# Nanobody design against citrate lyase acyl carrier protein 2

The target was citrate lyase acyl carrier protein 2 from Enterobacteriaceae. The site lay mainly on its β-strands, with adjoining loops and a helix.

Target sequence: MKIIKDALAGTLESSDVMIRIGPSSEPGIRLELESLVKQQFGAAIEQVVRETLAKLGVERALVSVDDKGALECILRARVQAAALRAAEQTEIQWSAL

Starting nanobody (VHH): QVQLQESGGGLVQPGGSLRLSCAASGSSFGFYSLGWYRQAPGKQREQVATIRSNGRTNYADSVKGRFTISRDNAKNTVYLQMNSLKPEDTAVYYCNAKLTFTDSPSGESWGQGTQVTVSS

A model of the two together, with the target as the first chain:
């Protein structure tokens, strides 16, 4: 899956997360992270984001995460939605999720 | 990489207003934290105002209530509206764009600066 444009998913409301995904000129996932629980859970949040993108076959992207205390399932859903929008994907590979 | 170009500086009387603009070239403008800094002769550069990609702003105490930072991601531009200007606001104003990654050094770019002079 190739990221071809900037896209957003989620909100900045309590218990949600805002995900921005966009094209990168550099290989790999370049990640910015803000979180209400960054000190304790920042590494776990980062791992979920990277794992979700890897399962979608995203090898190159800029990613911004602004977490307001989202559950892991919400975080995964927002990353998936943002990635599909940023790739202009019209078909979801549910088995990969 | 992003390249930054400031405009809108000039000479203005005390109590006047100016609007600074900083145009960015390059991709991914929506990811950057943007800011305005200033440096008066013989002083260190200081933060004036910042705006994050999520729209959250921060201001130096000396400019609160007088200056407003804003961004327009469709135009790749950040603005500083400066009202009720004082002689102590005289400085070169610099635009800054920054990315902070979890696993690598921050990316940071500076503009060339624009002069603001507040004098009678």
């Amino acid at each position: 899956m190739k990221i071809i444009k900037d896209a957003l998913a989620g909100t900045l409301e309590s218990s949600d997360v805002m995900i921005r995904i966009g094209p990168s000129s550099e290989p790999g996932i370049r990640l910015e992270l803000e979180s209400l629980v960054k000190q304790q859970f920042g590494a776990a949040i980062e791992q979920v984001v990277r794992e979700t993108l890897a399962k979608l076959g995203v090898e190159r992207a800029l990613v911004s995460v602004d977490d307001k205390g989202a559950l892991e399932c919400i975080l995964r859903a927002r990353v998936q939605a943002a990635a599909l929008r940023a790739a202009e994907q019209t078909e979801i590979q549910w088995s990969a999720l | 990489q992003v390249q930054l170009q400031e405009s809108g500086g000039g000479l203005v009387q005390p109590g006047g207003s100016l609007r600074l603009s900083c145009a960015a070239s390059g991709s991914s403008f929506g990811f950057y934290s943007l800011g305005w800094y200033r440096q008066a002769p013989g002083k260190q550069r200081e933060q004036v105002a910042t705006i994050r990609s999520n729209g959250r702003t921060n201001y130096a105490d000396s400019v609160k209530g007088r200056f407003t930072i804003s961004r327009d991601n469709a135009k790749n531009t950040v603005y500083l509206q400066m009202n009720s200007l004082k002689p102590e606001d005289t400085a070169v104003y610099y635009c800054n764009a920054k990315l902070t990654f979890t696993d690598s050094p921050s990316g940071e770019s500076w503009g060339q600066g624009t002069q603001v002079t507040v004098s009678s």

All structures and binding effects were computed, and none was tested experimentally. Numbering runs sequentially along each chain, without an antibody scheme, and all mutations were in the binder. Each candidate was compared with its parent, the best design so far.

## 1. Ser28→Val / Arg52→Leu / Phe101→Leu

In CDR1, Ser28 grazed target Asp6, Pro23 and Leu62. Arg52 in CDR2 formed a salt bridge with target Glu34, and Phe101 in CDR3 rested on target Arg30, Leu31, Glu32 and Leu62. The calculation strongly disfavored this candidate. It had no reliable placement, perhaps because a charge pair and an aromatic ring went together.

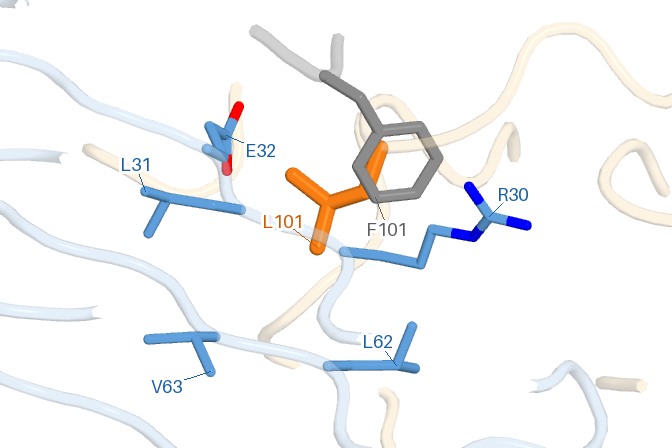
Phe101→Leu near target Arg30, Glu32 and Leu62, with the old side chain gray, the new one orange and target residues blue. Throughout, dashed lines are the polar contacts of just the one model drawn; the description keeps to bonds found in a majority of the models.

## 2. Gly30→Leu / Arg52→Gln / Ser104→Arg

Gly30 in CDR1 brushed target Arg20, Arg52 paired with target Glu34, and Ser104 in CDR3 hydrogen-bonded to target Arg30. This was a far poorer predicted binder, without a dependable pose. Glutamine cannot form the salt bridge, and Arg104 may have repelled target Arg30.

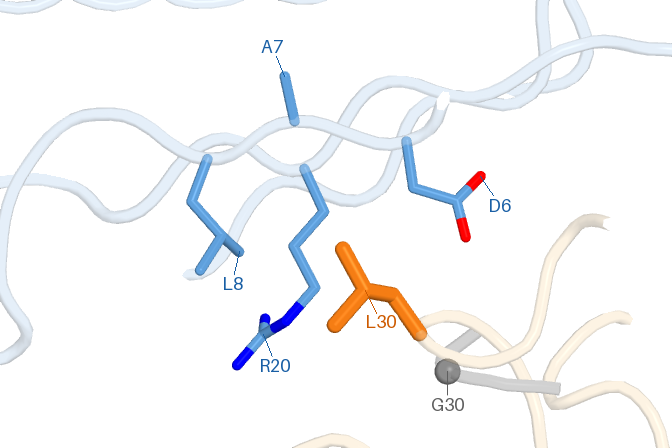
Gly30→Leu beside target Asp6 and Arg20.

## 3. Gly30→Ala / Phe101→His / Thr102→His

Gly30 lay near target Arg20, and Phe101 covered the strand around target Leu31. Thr102 in CDR3 made a backbone hydrogen bond with that leucine and also hydrogen-bonded to target Glu46. The candidate was expected to bind much more weakly. Its position was uncertain; the more polar histidine may have replaced Phe101 poorly.

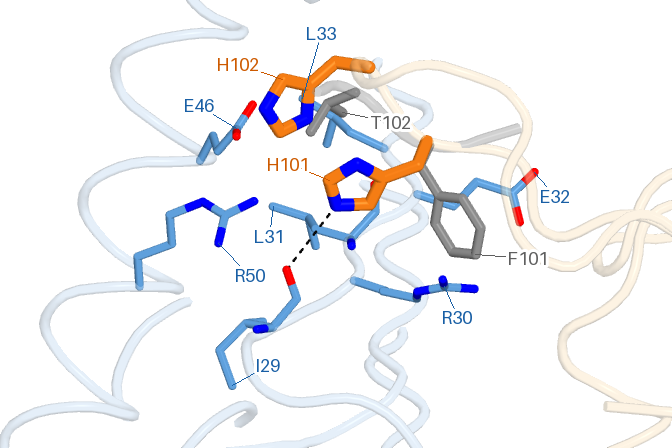
Phe101→His / Thr102→His with target Leu31, Glu32 and Glu46.

## 4. Gly30→Ser / Ser53→Ile / Thr102→Ile / Ser104→Glu

Gly30 skimmed target Arg20, as did Ser53 in CDR2, which also grazed target Ser64. Thr102 hydrogen-bonded to target Leu31 and Glu46, and Ser104 to target Arg30. The calculation favored this candidate, and it became the parent.

Ser30 hydrogen-bonded to target Asp6 and leaned on target Arg20, while Ile53 settled against target Glu32 and Ser64. Ile102 kept the backbone bond and nestled against target Leu31, Leu33 and Glu46. Glu104 formed a salt bridge with target Arg30. The added nonpolar packing and charge pairing probably outweighed the losses, which included binder Thr100's backbone bond to target Glu32 and binder Asp103's salt bridge with target Arg50. No single mutation could be credited.

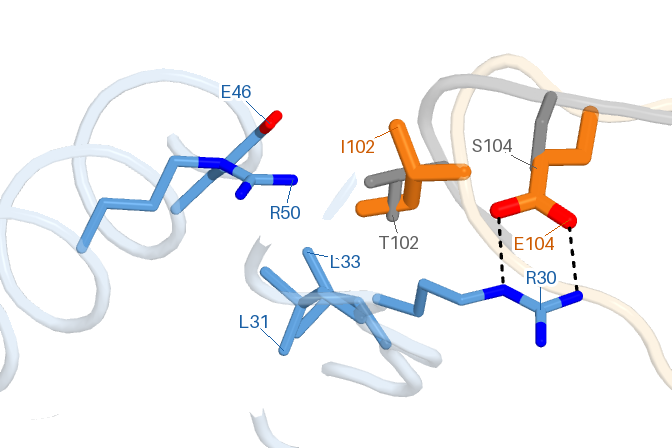
Thr102→Ile / Ser104→Glu with target Arg30, Leu31, Leu33 and Glu46.

## 5. Ser28→Gly / Leu99→Arg / Asp103→Gly

Ser28 just reached target Leu62. In CDR3, Leu99 had no lasting target contact, and Asp103 sat near the similarly charged target Glu46. This was a better predicted binder, and all three mutations were carried forward.

Gly28 still grazed target Leu62, and Gly103 made no persistent contact. Removing the repulsion between acids may have helped, but Arg99 brought a positive charge near target Arg30, so the contacts explained the gain only partly.

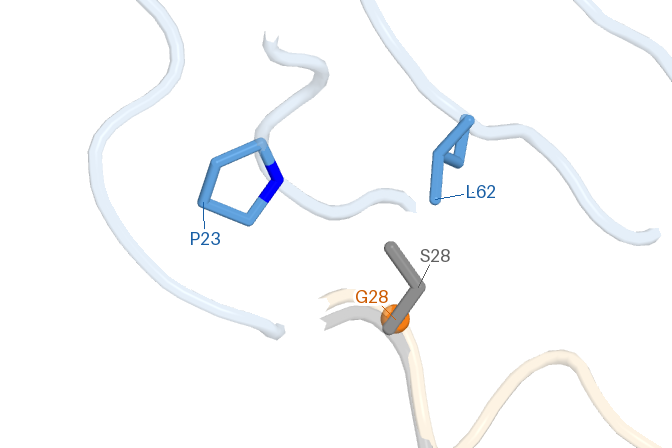
Ser28→Gly near target Pro23 and Leu62.

## 6. Gly28→Ser / Phe31→Gln / Ile102→Phe

Gly28 brushed target Leu62, while Phe31 in CDR1 spread across target Arg20, Ile21, Gly22, Leu62, Val63 and Ser64. Ile102 sat against target Leu31, Leu33 and Glu46. Much weaker binding was expected, and no convincing complex emerged. Glutamine probably could not replace the broad ring contact, and Phe102 may have been too bulky.

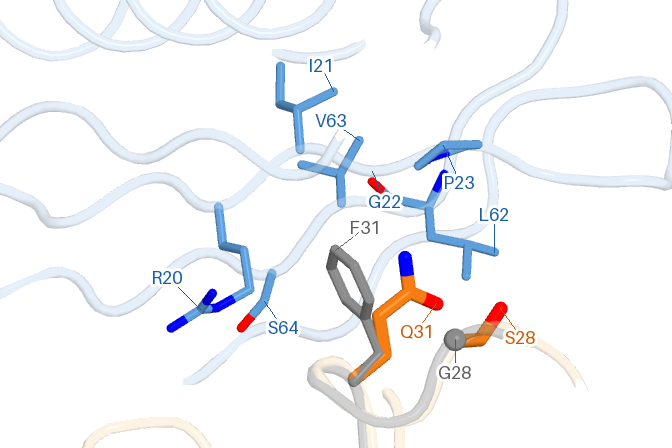
Phe31→Gln / Gly28→Ser, laid onto the parent's pose, near target Arg20, Pro23 and Leu62.

## 7. Phe31→Tyr / Ile102→Leu / Glu104→Val

Phe31 lay between target Arg20 and Leu62, Ile102 met target Leu31 and Leu33, and Glu104 paired with target Arg30. The combination was heavily disfavored by the calculation and could not be placed reliably. Valine could not keep the salt bridge, and the two subtler changes may have disturbed close packing.

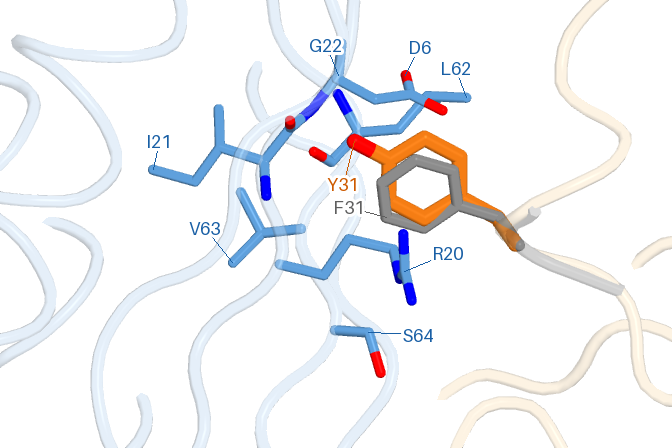
Phe31→Tyr on the parent's pose, with target Arg20, Leu62 and Ser64.

## 8. Gly28→Asp / Phe31→Tyr / Arg99→Phe / Thr100→Ser

Gly28 grazed target Leu62 beside Phe31's broad patch. Arg99 stood near target Arg30, and Thr100 lightly touched target Leu31 and Glu32. The result was a much poorer predicted binder.

The nanobody shifted, leaving Tyr31 against only target Leu62 and pulling Ser30 off its partners. Asp28 and Phe99 found no steady contact, while Ser100 stayed marginal. New salt bridges from binder Arg52 and Arg56 to target Glu32 and Asp66, respectively, did not compensate. The tyrosine hydroxyl may have fitted the patch poorly.

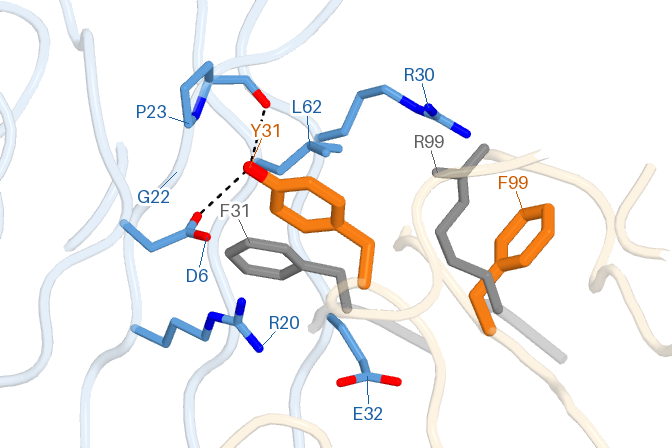
Phe31→Tyr / Arg99→Phe with target Arg20, Arg30 and Leu62.

## 9. Gly28→Ala / Phe31→Tyr / Glu104→Val

Gly28 bordered target Leu62, Phe31 covered it and the nearby strand surface, and Glu104 bridged to target Arg30. This candidate was expected to be a far weaker binder. Like candidate 7, it lacked a trustworthy pose, this time with Ile102 intact, which cast suspicion on their shared mutations.

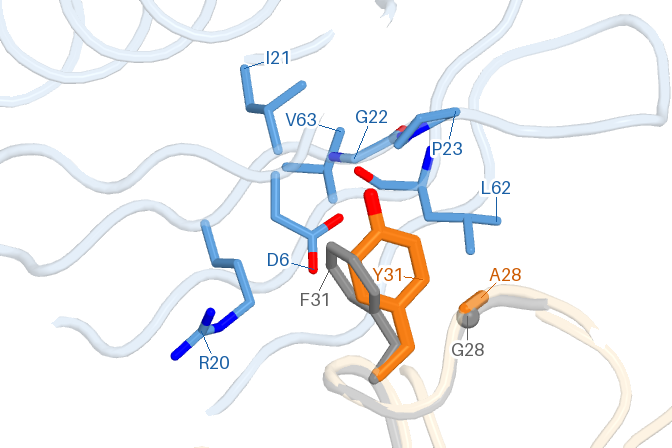
Phe31→Tyr / Gly28→Ala on the parent's pose, near target Arg20, Pro23 and Leu62.

## 10. Ser30→Gly / Ile102→Thr / Glu104→Arg

Ser30 hydrogen-bonded to target Asp6, Ile102 reached target Leu33, and Glu104 paired with target Arg30. The calculation disfavored the candidate by a wide margin, leaving its pose unresolved. The two reversions probably surrendered contacts, while the charge reversal may have turned attraction into repulsion.

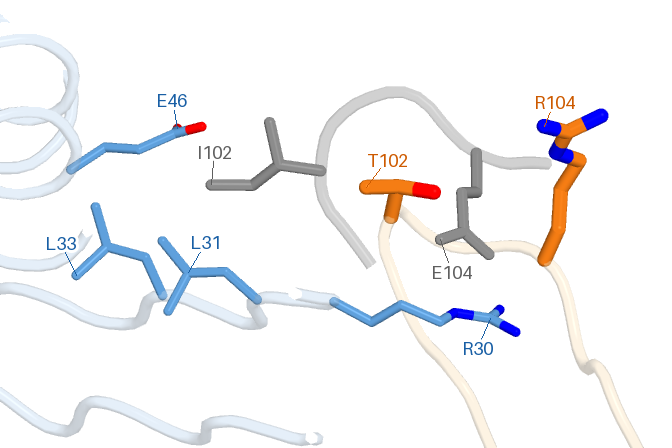
Ile102→Thr / Glu104→Arg beside target Arg30, Leu33 and Glu46.

## 11. Ser30→Gly / Phe31→His / Ile53→Phe / Phe101→Tyr

Ser30 engaged target Asp6 and Arg20, Ile53 met target Glu32 and Ser64, and the two phenylalanines flanked target Leu62. This was a poorer predicted binder.

Gly30 made a backbone hydrogen bond to target Arg20. His31 kept part of the old packing and hydrogen-bonded to target Ser64, while Phe53 lay on target Arg20, Ser64, Val65 and Asp66. Tyr101 lost target Glu32 and Leu62, and Ile102 lost target Leu33. The thinner central packing apparently outweighed gains such as a salt bridge from binder Arg56 to target Asp66.

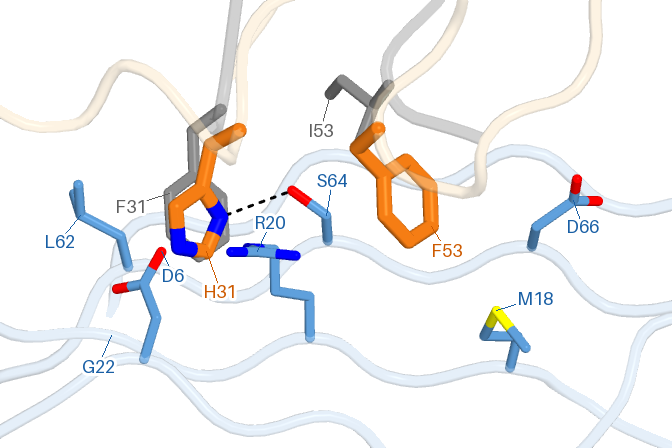
Phe31→His / Ile53→Phe with target Arg20, Ser64 and Asp66.

## 12. Arg99→Val / Phe101→Leu / Ile102→Leu

Arg99 was close to target Arg30, while Phe101 and Ile102 gripped the strand around target Leu31. Predicted binding was far weaker, and the placement was unreliable. Any relief of repulsion seemed too small to offset the altered hydrophobic shapes.

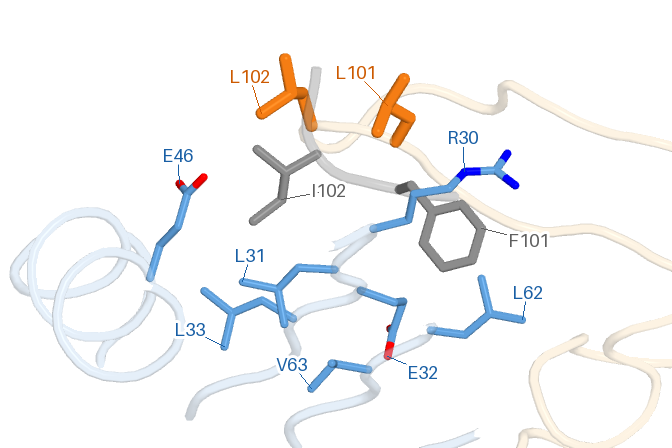
Phe101→Leu / Ile102→Leu on the parent's pose, with target Leu31, Leu33 and Leu62.

## 13. Ser30→Arg / Ile53→Phe / Thr100→Glu

Ser30 contacted target Asp6 and Arg20, Ile53 rested on target Glu32 and Ser64, and Thr100 skimmed target Leu31 and Glu32. The calculation strongly disfavored this set.

Arg30 of the binder formed a salt bridge with target Asp6 but approached the positive target Arg20. Phe53 kept the same partners, Glu100 made a backbone hydrogen bond to target Glu32, and binder Arg56 paired with target Glu34. Beyond the possible arginine repulsion, these contacts did not explain so large a drop.

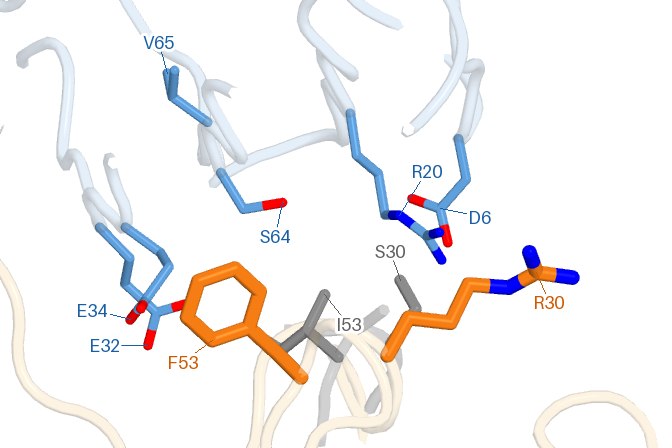
Ile53→Phe / Ser30→Arg with target Asp6, Arg20, Glu32 and Ser64.

## 14. Arg99→Asn / Phe101→Val / Glu104→Asp

All three original residues adjoined target Arg30: Arg99 as a like charge, Phe101 through packing and Glu104 through a salt bridge. A much poorer predicted binder resulted, with no settled pose. Valine was probably too small to replace the ring, and aspartate may have lacked glutamate's reach.

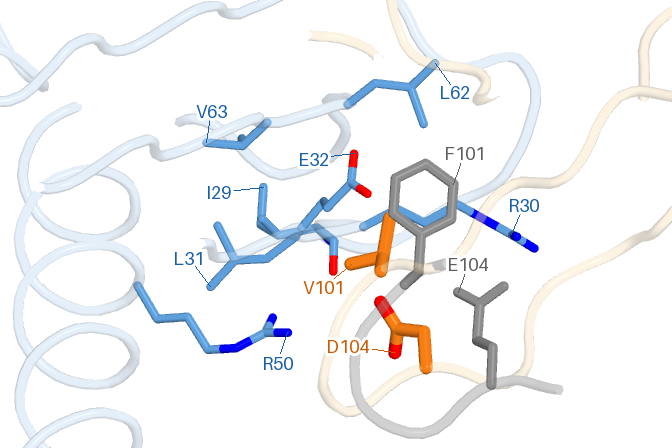
Phe101→Val / Glu104→Asp near target Arg30, Glu32 and Leu62.

## 15. Phe31→Tyr / Arg52→Lys / Thr100→Val / Glu104→Asn

Phe31 spanned target Arg20 and Leu62, and Thr100 brushed target Glu32. Arg52 and Glu104 paired with target Glu34 and Arg30, respectively. The candidate was expected to bind far more weakly, and its orientation was doubtful. Tyrosine was again a plausible cause, as was the lost charge at position 104.

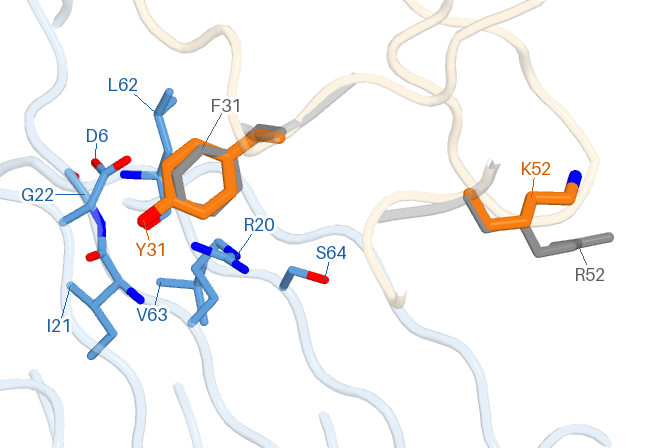
Phe31→Tyr / Arg52→Lys on the parent's pose, with target Arg20, Leu62 and Ser64.

## 16. Arg99→Glu / Phe101→Leu / Glu104→Lys

Arg99, Phe101 and Glu104 clustered around target Arg30. Changing them was sharply disfavored by the calculation, which gave no credible complex. Although Glu99 might have complemented that arginine, Lys104 probably opposed it, and the aromatic ring was gone.

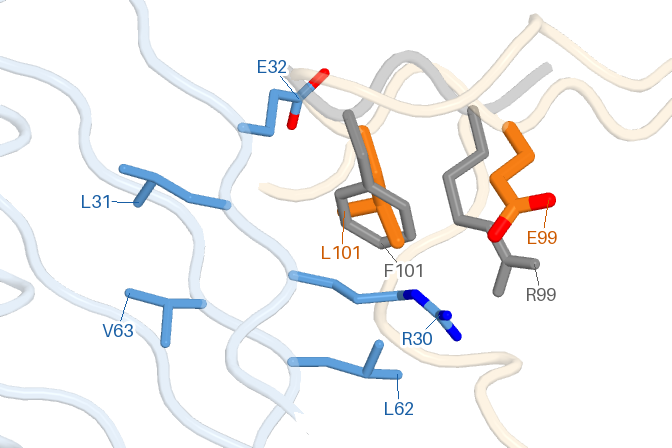
Phe101→Leu / Arg99→Glu beside target Arg30, Glu32 and Leu62.

## 17. Ile53→Ser / Arg99→Leu / Ile102→Thr / Glu104→Pro

Ile53 lay against target Glu32 and Ser64, and Ile102 against target Leu31 and Leu33. Arg99 neighbored target Arg30, the partner of Glu104. This was a far poorer predicted binder that could not be positioned with confidence. The reversions probably thinned the packing, while proline ruled out the salt bridge and may have distorted CDR3.

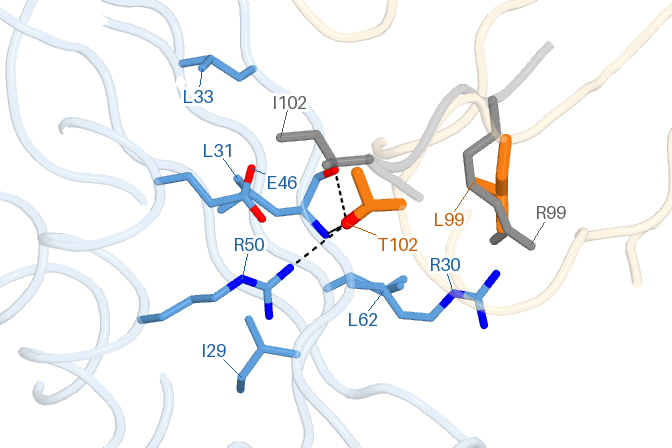
Ile102→Thr / Arg99→Leu with target Arg30, Leu31, Leu33 and Glu46.

## The best design and what the target favored

Candidate 5 was the best design overall and a far better predicted binder than the start. It carried Ser28→Gly / Gly30→Ser / Ser53→Ile / Leu99→Arg / Thr102→Ile / Asp103→Gly / Ser104→Glu, and its interface was modeled with confidence.

Final sequence: QVQLQESGGGLVQPGGSLRLSCAASGSGFSFYSLGWYRQAPGKQREQVATIRINGRTNYADSVKGRFTISRDNAKNTVYLQMNSLKPEDTAVYYCNAKRTFIGEPSGESWGQGTQVTVSS

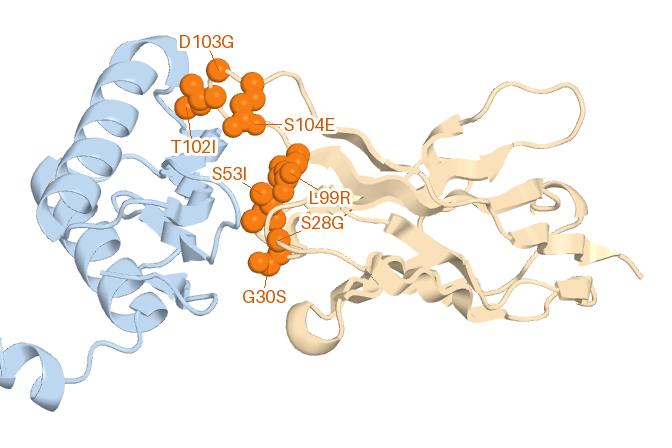
The final complex, with the target pale blue, the binder pale orange and side chains that differ from the start as orange spheres.

The predictions favored hydrophobic side chains laid across the target's strands: Phe31 and Phe101 around target Leu62, Ile53 against target Glu32 and Ser64, and Ile102 beside target Leu33, with its backbone bonded to target Leu31. Around this core they favored complementary polar groups. Binder Arg52 and Glu104 paired with target Glu34 and Arg30, while binder Ser30 and Asn54 hydrogen-bonded to target Asp6 and Asp66.

The calculations argued against replacing either phenylalanine, even with tyrosine, or exchanging the isoleucines. They also disfavored disturbing either salt bridge, including by a positive residue at position 104, and possibly an acid at position 103 near target Glu46. Because mutations always came in groups, each of these preferences remained an inference.